# Side-chain swaps in a minibinder against Cas2

The binder covered a mixed surface of the bacterial CRISPR-associated endoribonuclease Cas2: aliphatic side chains on β-strands, helices bearing charged residues, and the C-terminal segment of the chain. All structures were computed, and every gain or loss in binding was a prediction, not a measurement.

Target sequence: MIYIVTYDIRFDKTNDSRAQKRLREVSRVLQDFGLRRQRSVFECILEADRLELLKKRILRVIDRKRDSIRIYPLCEKCLKKTIVQGIGEIITIQEYEIV

Starting binder sequence: NIYEEVRALLEEARKAYEKVRKMDPKEAAIEARELLPIVYQIIQMYDEEAGENIGKKYYALMKRLIELRRKVRKIIRAAQ

The 80-residue binder met the target through its second and third helices and the loop between them. Each step was made on the running best, initially the starting design, and compared with it.

## Step 1: I43→W and G55→E

Binder I43, in helix 2, grazed target L35, and loop residue G55 lightly touched target E76 and K80. The variant was a poorer predicted binder and was dropped. W43 packed against L35, but binder Y59 lost target L79, and binder K63 lost its salt bridge to target E47. Added bulk or the loss of a flexible glycine may have shifted helix 3.

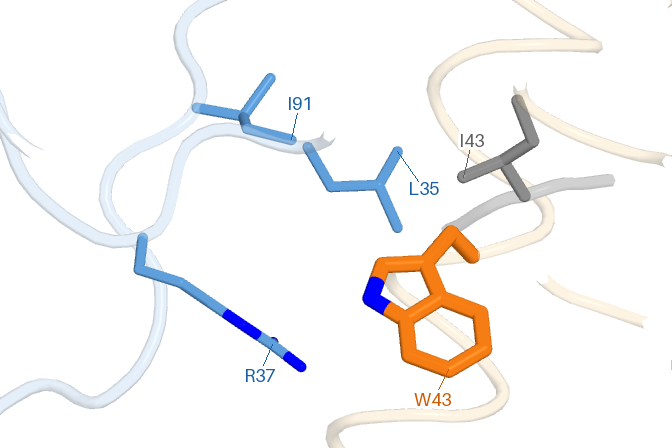
I43→W beside target L35, R37 and I91, with the old side chain gray, the new one orange and target residues blue. Only one of the repeated predictions is pictured each time, with dashes for its possible hydrogen bonds; the description keeps to bonds found in a majority of the models.

## Step 2: Q41→A

Binder Q41, in helix 2, had no lasting contact with the target. Predicted affinity was essentially unchanged, and the swap was not kept. Alanine made no steady contact either, suggesting that the position mattered little.

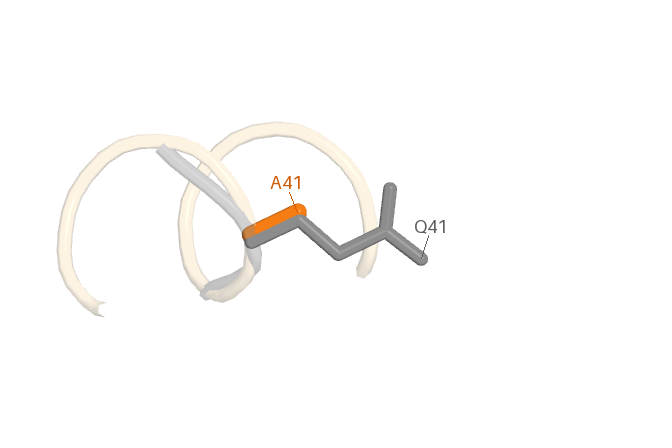
Q41→A, with no target residue near enough to draw.

## Step 3: Y59→L and R73→I

In helix 3, Y59 rested on target I2, I45, E76 and L79. Binder R73 hydrogen-bonded to the backbone of target R28 and I98, lay against Q31 and V99, and formed a salt bridge with D32. The variant came out far behind in the prediction and was discarded. L59 no longer reached L79, and I73 retained only V99. Binder R77 also lost its hold on V99. Both shorter side chains gave up contacts, so either could have contributed.

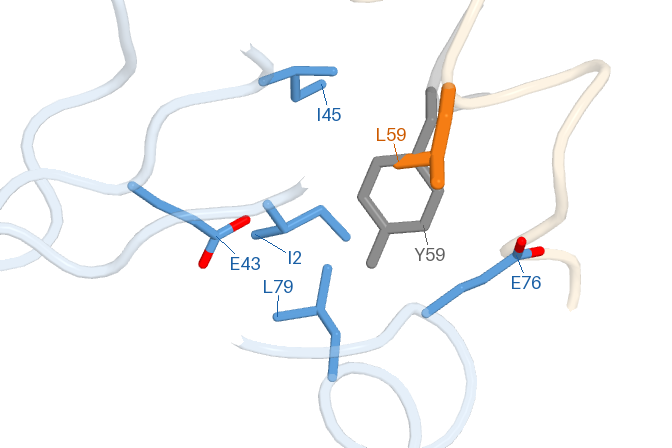
Y59→L among target I2, E43, I45, E76 and L79.

## Step 4: R33→Y, L36→F, Q44→F and K56→N

Binder L36, in helix 2, leaned on target Y96. The others made only glancing contacts: R33 with target Y96, E97 and V99, Q44 with target I91, and K56, in helix 3, with target E76. This variant underperformed heavily in silico and was set aside. It could not be placed reliably on the target, so contacts offered no explanation.

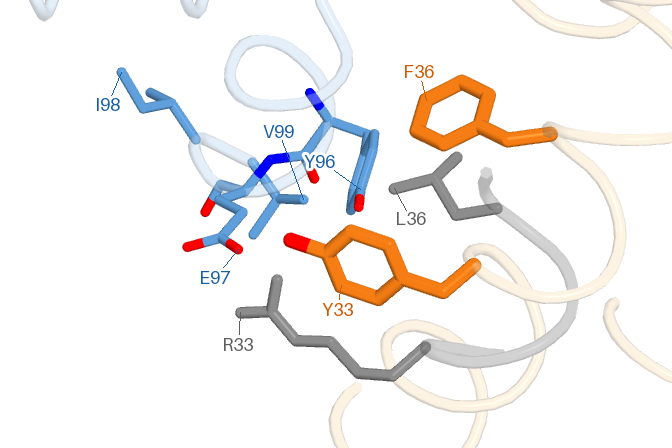
L36→F and R33→Y, laid onto the earlier design's pose, near target Y96, E97, I98 and V99.

## Step 5: R73→F

Binder R73 tied helix 3 to target D32 and the backbone of R28 and I98. Predicted affinity decreased sharply, and arginine stayed. F73 still lay against target Q31 and V99, but the polar bonds were gone, and binder R77 again released V99. This single swap suggested that packing could not replace arginine's charge and hydrogen-bond donors.

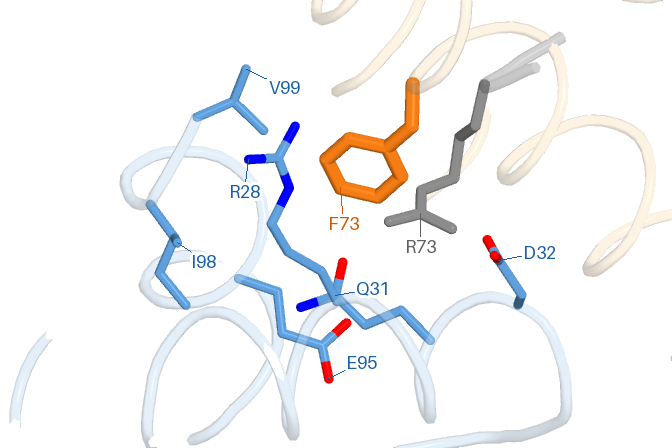
R73→F with target R28, Q31, D32, E95, I98 and V99.

## Step 6: I54→L, Y58→R, M62→I and R73→N

Binder loop residue I54 made a backbone hydrogen bond to target K80. In helix 3, Y58 hydrogen-bonded to target R37, M62 covered target L35 and I45, and R73 held its network around target D32. The result was far inferior by the score and was not retained. No dependable binding pose emerged. Losing R73 was a plausible cause, given step 5, though the other swaps may have added to it.

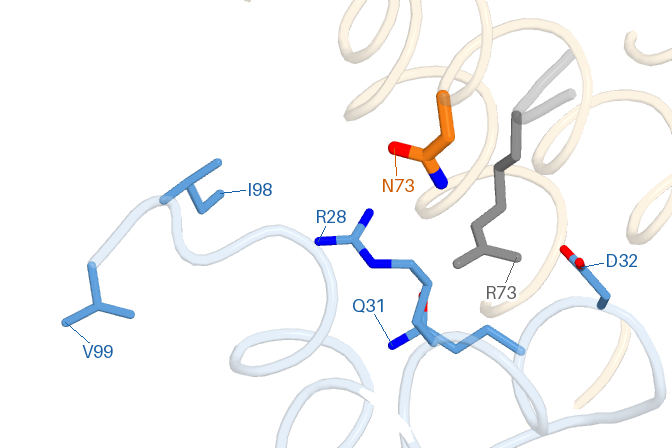
R73→N with target R28, Q31, D32, I98 and V99.

## Step 7: R33→M, P37→Y, R69→S and I76→F

In helix 2, R33 brushed the target's C-terminal segment and P37 sat against target Y96. In helix 3, R69 hydrogen-bonded to the backbone of target Q31 and G34, and I76 touched target V99. The variant was a much poorer predicted binder, leaving the running best unchanged. Its position on the target was uncertain. Serine was probably too short to make the bonds of R69, but no swap could be singled out.

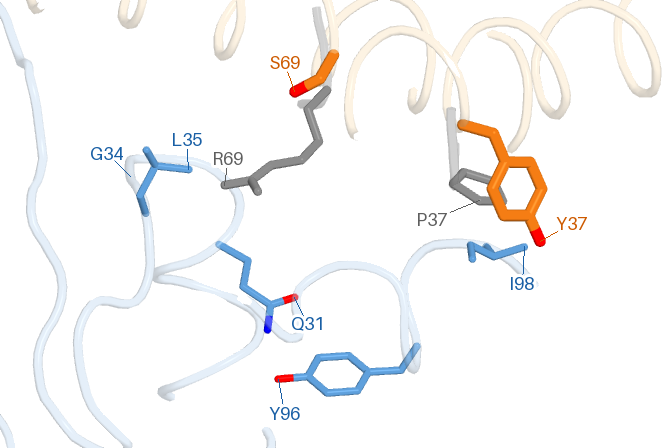
R69→S and P37→Y near target Q31, G34, L35, Y96 and I98.

## Step 8: R69→K

Binder R69 donated hydrogen bonds to the backbone of target Q31 and G34. With lysine, predicted affinity increased, and the variant became the running best. K69 kept those bonds and added one to the Q31 side chain, while binder I43 settled against target L35. The compact amine may have fitted this site more easily than the broad guanidinium group, while preserving the positive charge.

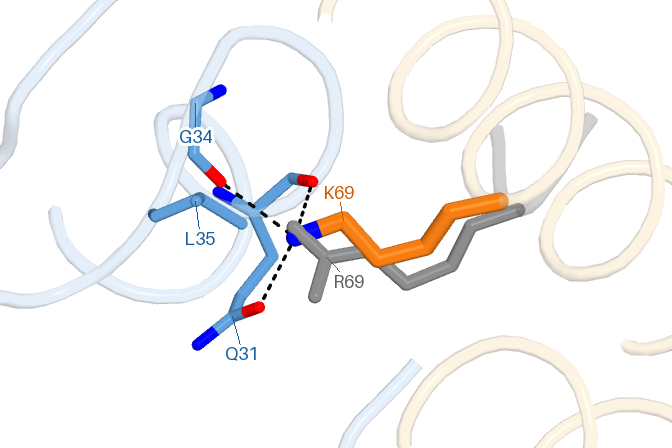
R69→K beside target Q31, G34 and L35.

## Step 9: P37→K and I54→K

Binder P37 contacted target Y96, and I54 both packed against target K80 and made a backbone hydrogen bond to it. The pair finished about level with the running best in the prediction and was not adopted. K37 still met Y96, whereas K54 left K80 and lay near the like charge of target R37. New packing of binder Y40 on target T92 and binder D47 on target I90 may have offset that cost.

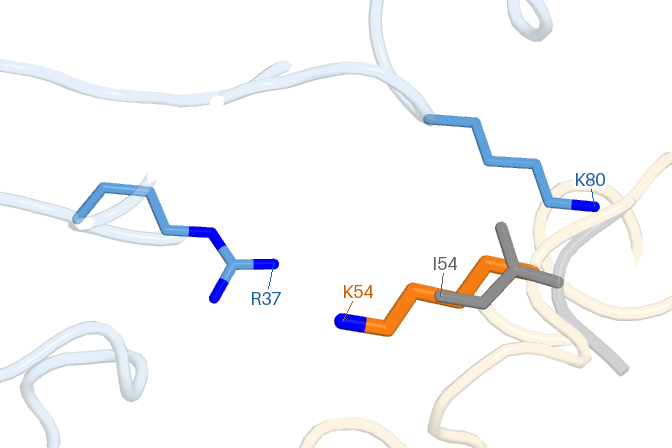
I54→K with target R37 and K80.

## Step 10: P37→K

Binder P37, resting on target Y96, was next swapped alone. Predicted affinity hardly moved, and the running best stood. Lysine maintained the contact, presumably because its methylene groups could lie against the ring much as proline did.

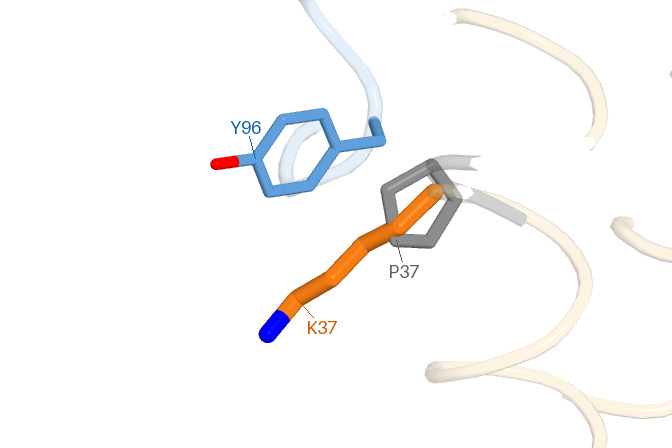
P37→K beside target Y96.

## Step 11: Y3→F, P37→K, Q44→R and I54→K

Neither Y3, in helix 1, nor Q44, in helix 2, touched the target steadily; binder P37 met target Y96, and I54 met target K80. The combination outperformed the running best in silico, and all four swaps were carried forward. R44 reached target T92, and binder R33 gained a hydrogen bond to the Y96 backbone. The contact changes of step 9 recurred, while binder Y40 and K69 lost bonds to the side chain of target Q31. Because step 9 was neutral, the gain probably required R44 or F3, and of these only R44 contacted the target.

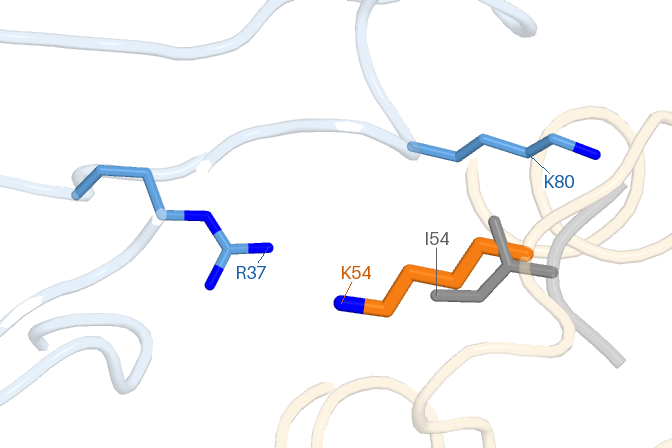
I54→K near target R37 and K80.

## Step 12: V20→I

Binder V20, in helix 1, made no persistent target contact. The variant was comparable by the score and was not kept. Isoleucine also stayed off the interface, and its extra carbon was apparently tolerated.

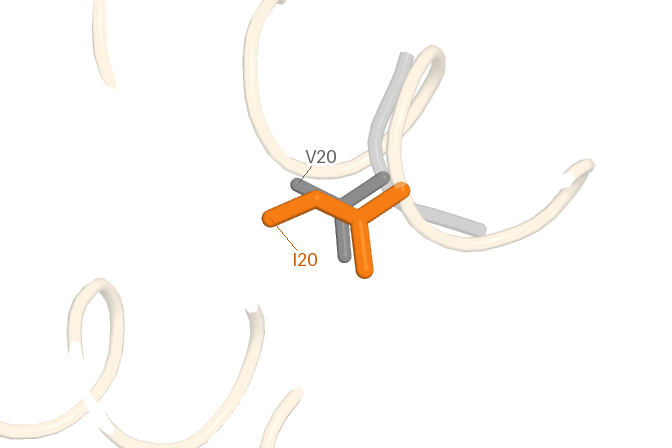
V20→I, with no target residue within drawing range.

## Step 13: R44→Q and D47→E

In helix 2, R44 lay against target T92, while D47 formed a salt bridge with target R37 and touched I90. The variant came out behind in the prediction and was dropped. Q44 only skimmed target I93; E47 kept the salt bridge but lost I90. Binder Y40 also left T92, and binder R33 lost its bond to target Y96. Reduced packing along the target's I90–T92 loop was a likely cause, though the two swaps were not separated.

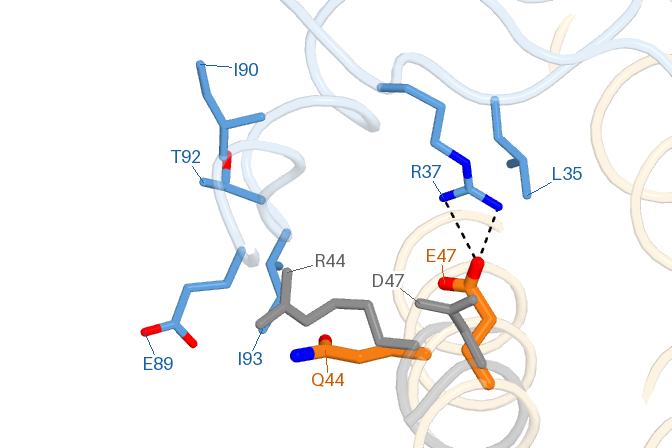
D47→E and R44→Q with target L35, R37, E89, I90, T92 and I93.

## Step 14: Q41→A and E67→D

Binder Q41, in helix 2, and E67, in helix 3, both lacked stable target contacts. The variant was a better predicted binder and became the running best. Neither new residue engaged the target, so the contacts did not explain the gain. Q41→A had been neutral in step 2, but on a different background, which left the role of D67 unproven.

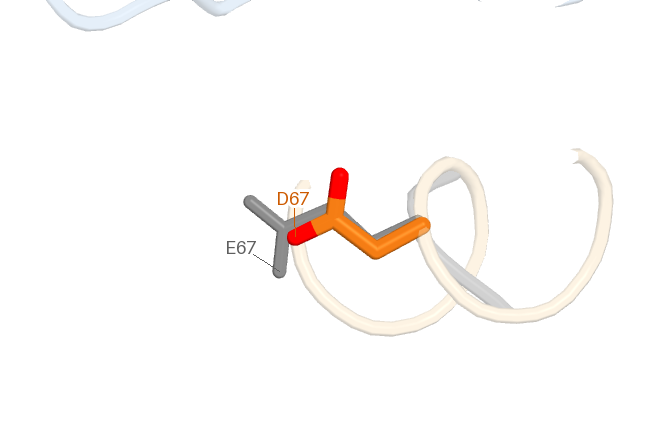
E67→D, with no target residue close enough to show.

## Step 15: D47→N and R77→L

Binder D47 paired with target R37 and touched I90. R77, near the end of helix 3, formed a salt bridge with target D32 and held V99 through packing and a bond to its backbone. Predicted affinity decreased steeply, and neither swap was kept. N47 made only a hydrogen bond to R37, and L77 retained only the packing against V99. Removing salt bridges at both sites probably drove the decline, in unknown shares.

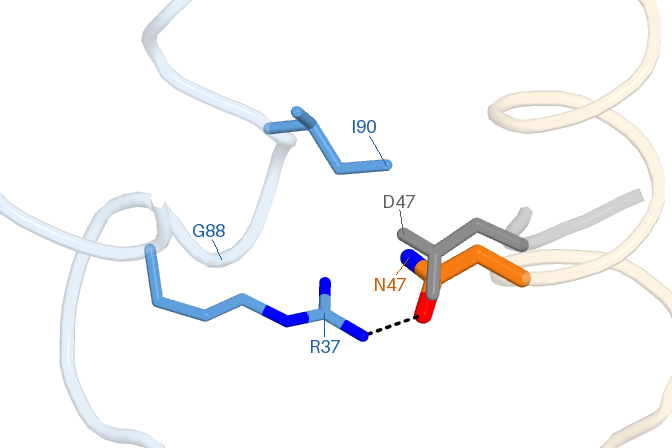
D47→N beside target R37, G88 and I90.

## Step 16: R73→E

In the running best, R73 bonded to the backbone of target R28, I98 and V99 and paired with D32. The charge reversal underperformed by a wide margin in silico and was discarded. E73 lost that network and sat near the negative charge of D32, while helix 2 lost contacts with target E95 and Y96. As with the other replacements here, the absence of a positive hydrogen-bond donor was the likely problem, now compounded by repulsion.

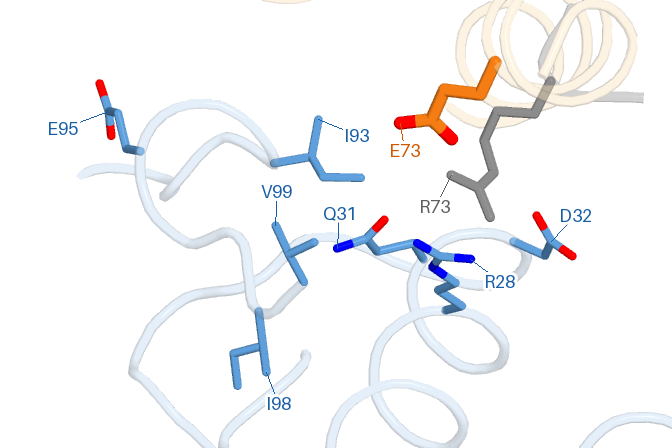
R73→E among target R28, Q31, D32, E95, I98 and V99.

## The final design

The best design overall came from step 14 and carried Y3→F, P37→K, Q41→A, Q44→R, I54→K, E67→D and R69→K. It was a far better predicted binder than the start, with a confidently modelled interface.

Final binder sequence: NIFEEVRALLEEARKAYEKVRKMDPKEAAIEARELLKIVYAIIRMYDEEAGENKGKKYYALMKRLIDLKRKVRKIIRAAQ

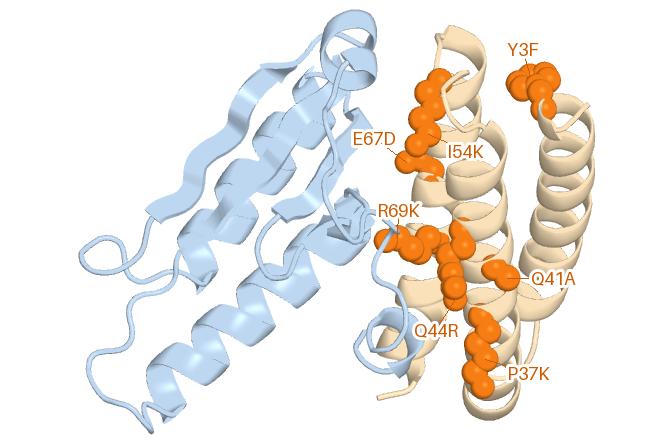
The final complex, with the target pale blue, the binder pale orange and side chains that differ from the start as orange spheres.

## What Cas2 wants from a binder

The predictions favored long, positively charged hydrogen-bond donors on helix 3: lysine at 69 for target Q31 and G34, and arginines at 73 and 77 for target D32 and the C-terminal backbone. Single swaps supported K69 and R73 directly. Beside them, binder Y59, M62, I66 and I43 covered the hydrophobic patch of target I2, L35 and I45, although none was varied alone.

On helix 2, the favored designs kept aspartate at 47 against target R37 and I90, arginine at 44 against target T92, and L36 and Y40 against target Y96. Binder position 37 accepted proline or lysine. The predictions argued most clearly against uncharged or acidic residues at 73. They also disfavored combinations that neutralized 47 and 77 or introduced bulky aromatics along the contact face of helix 2.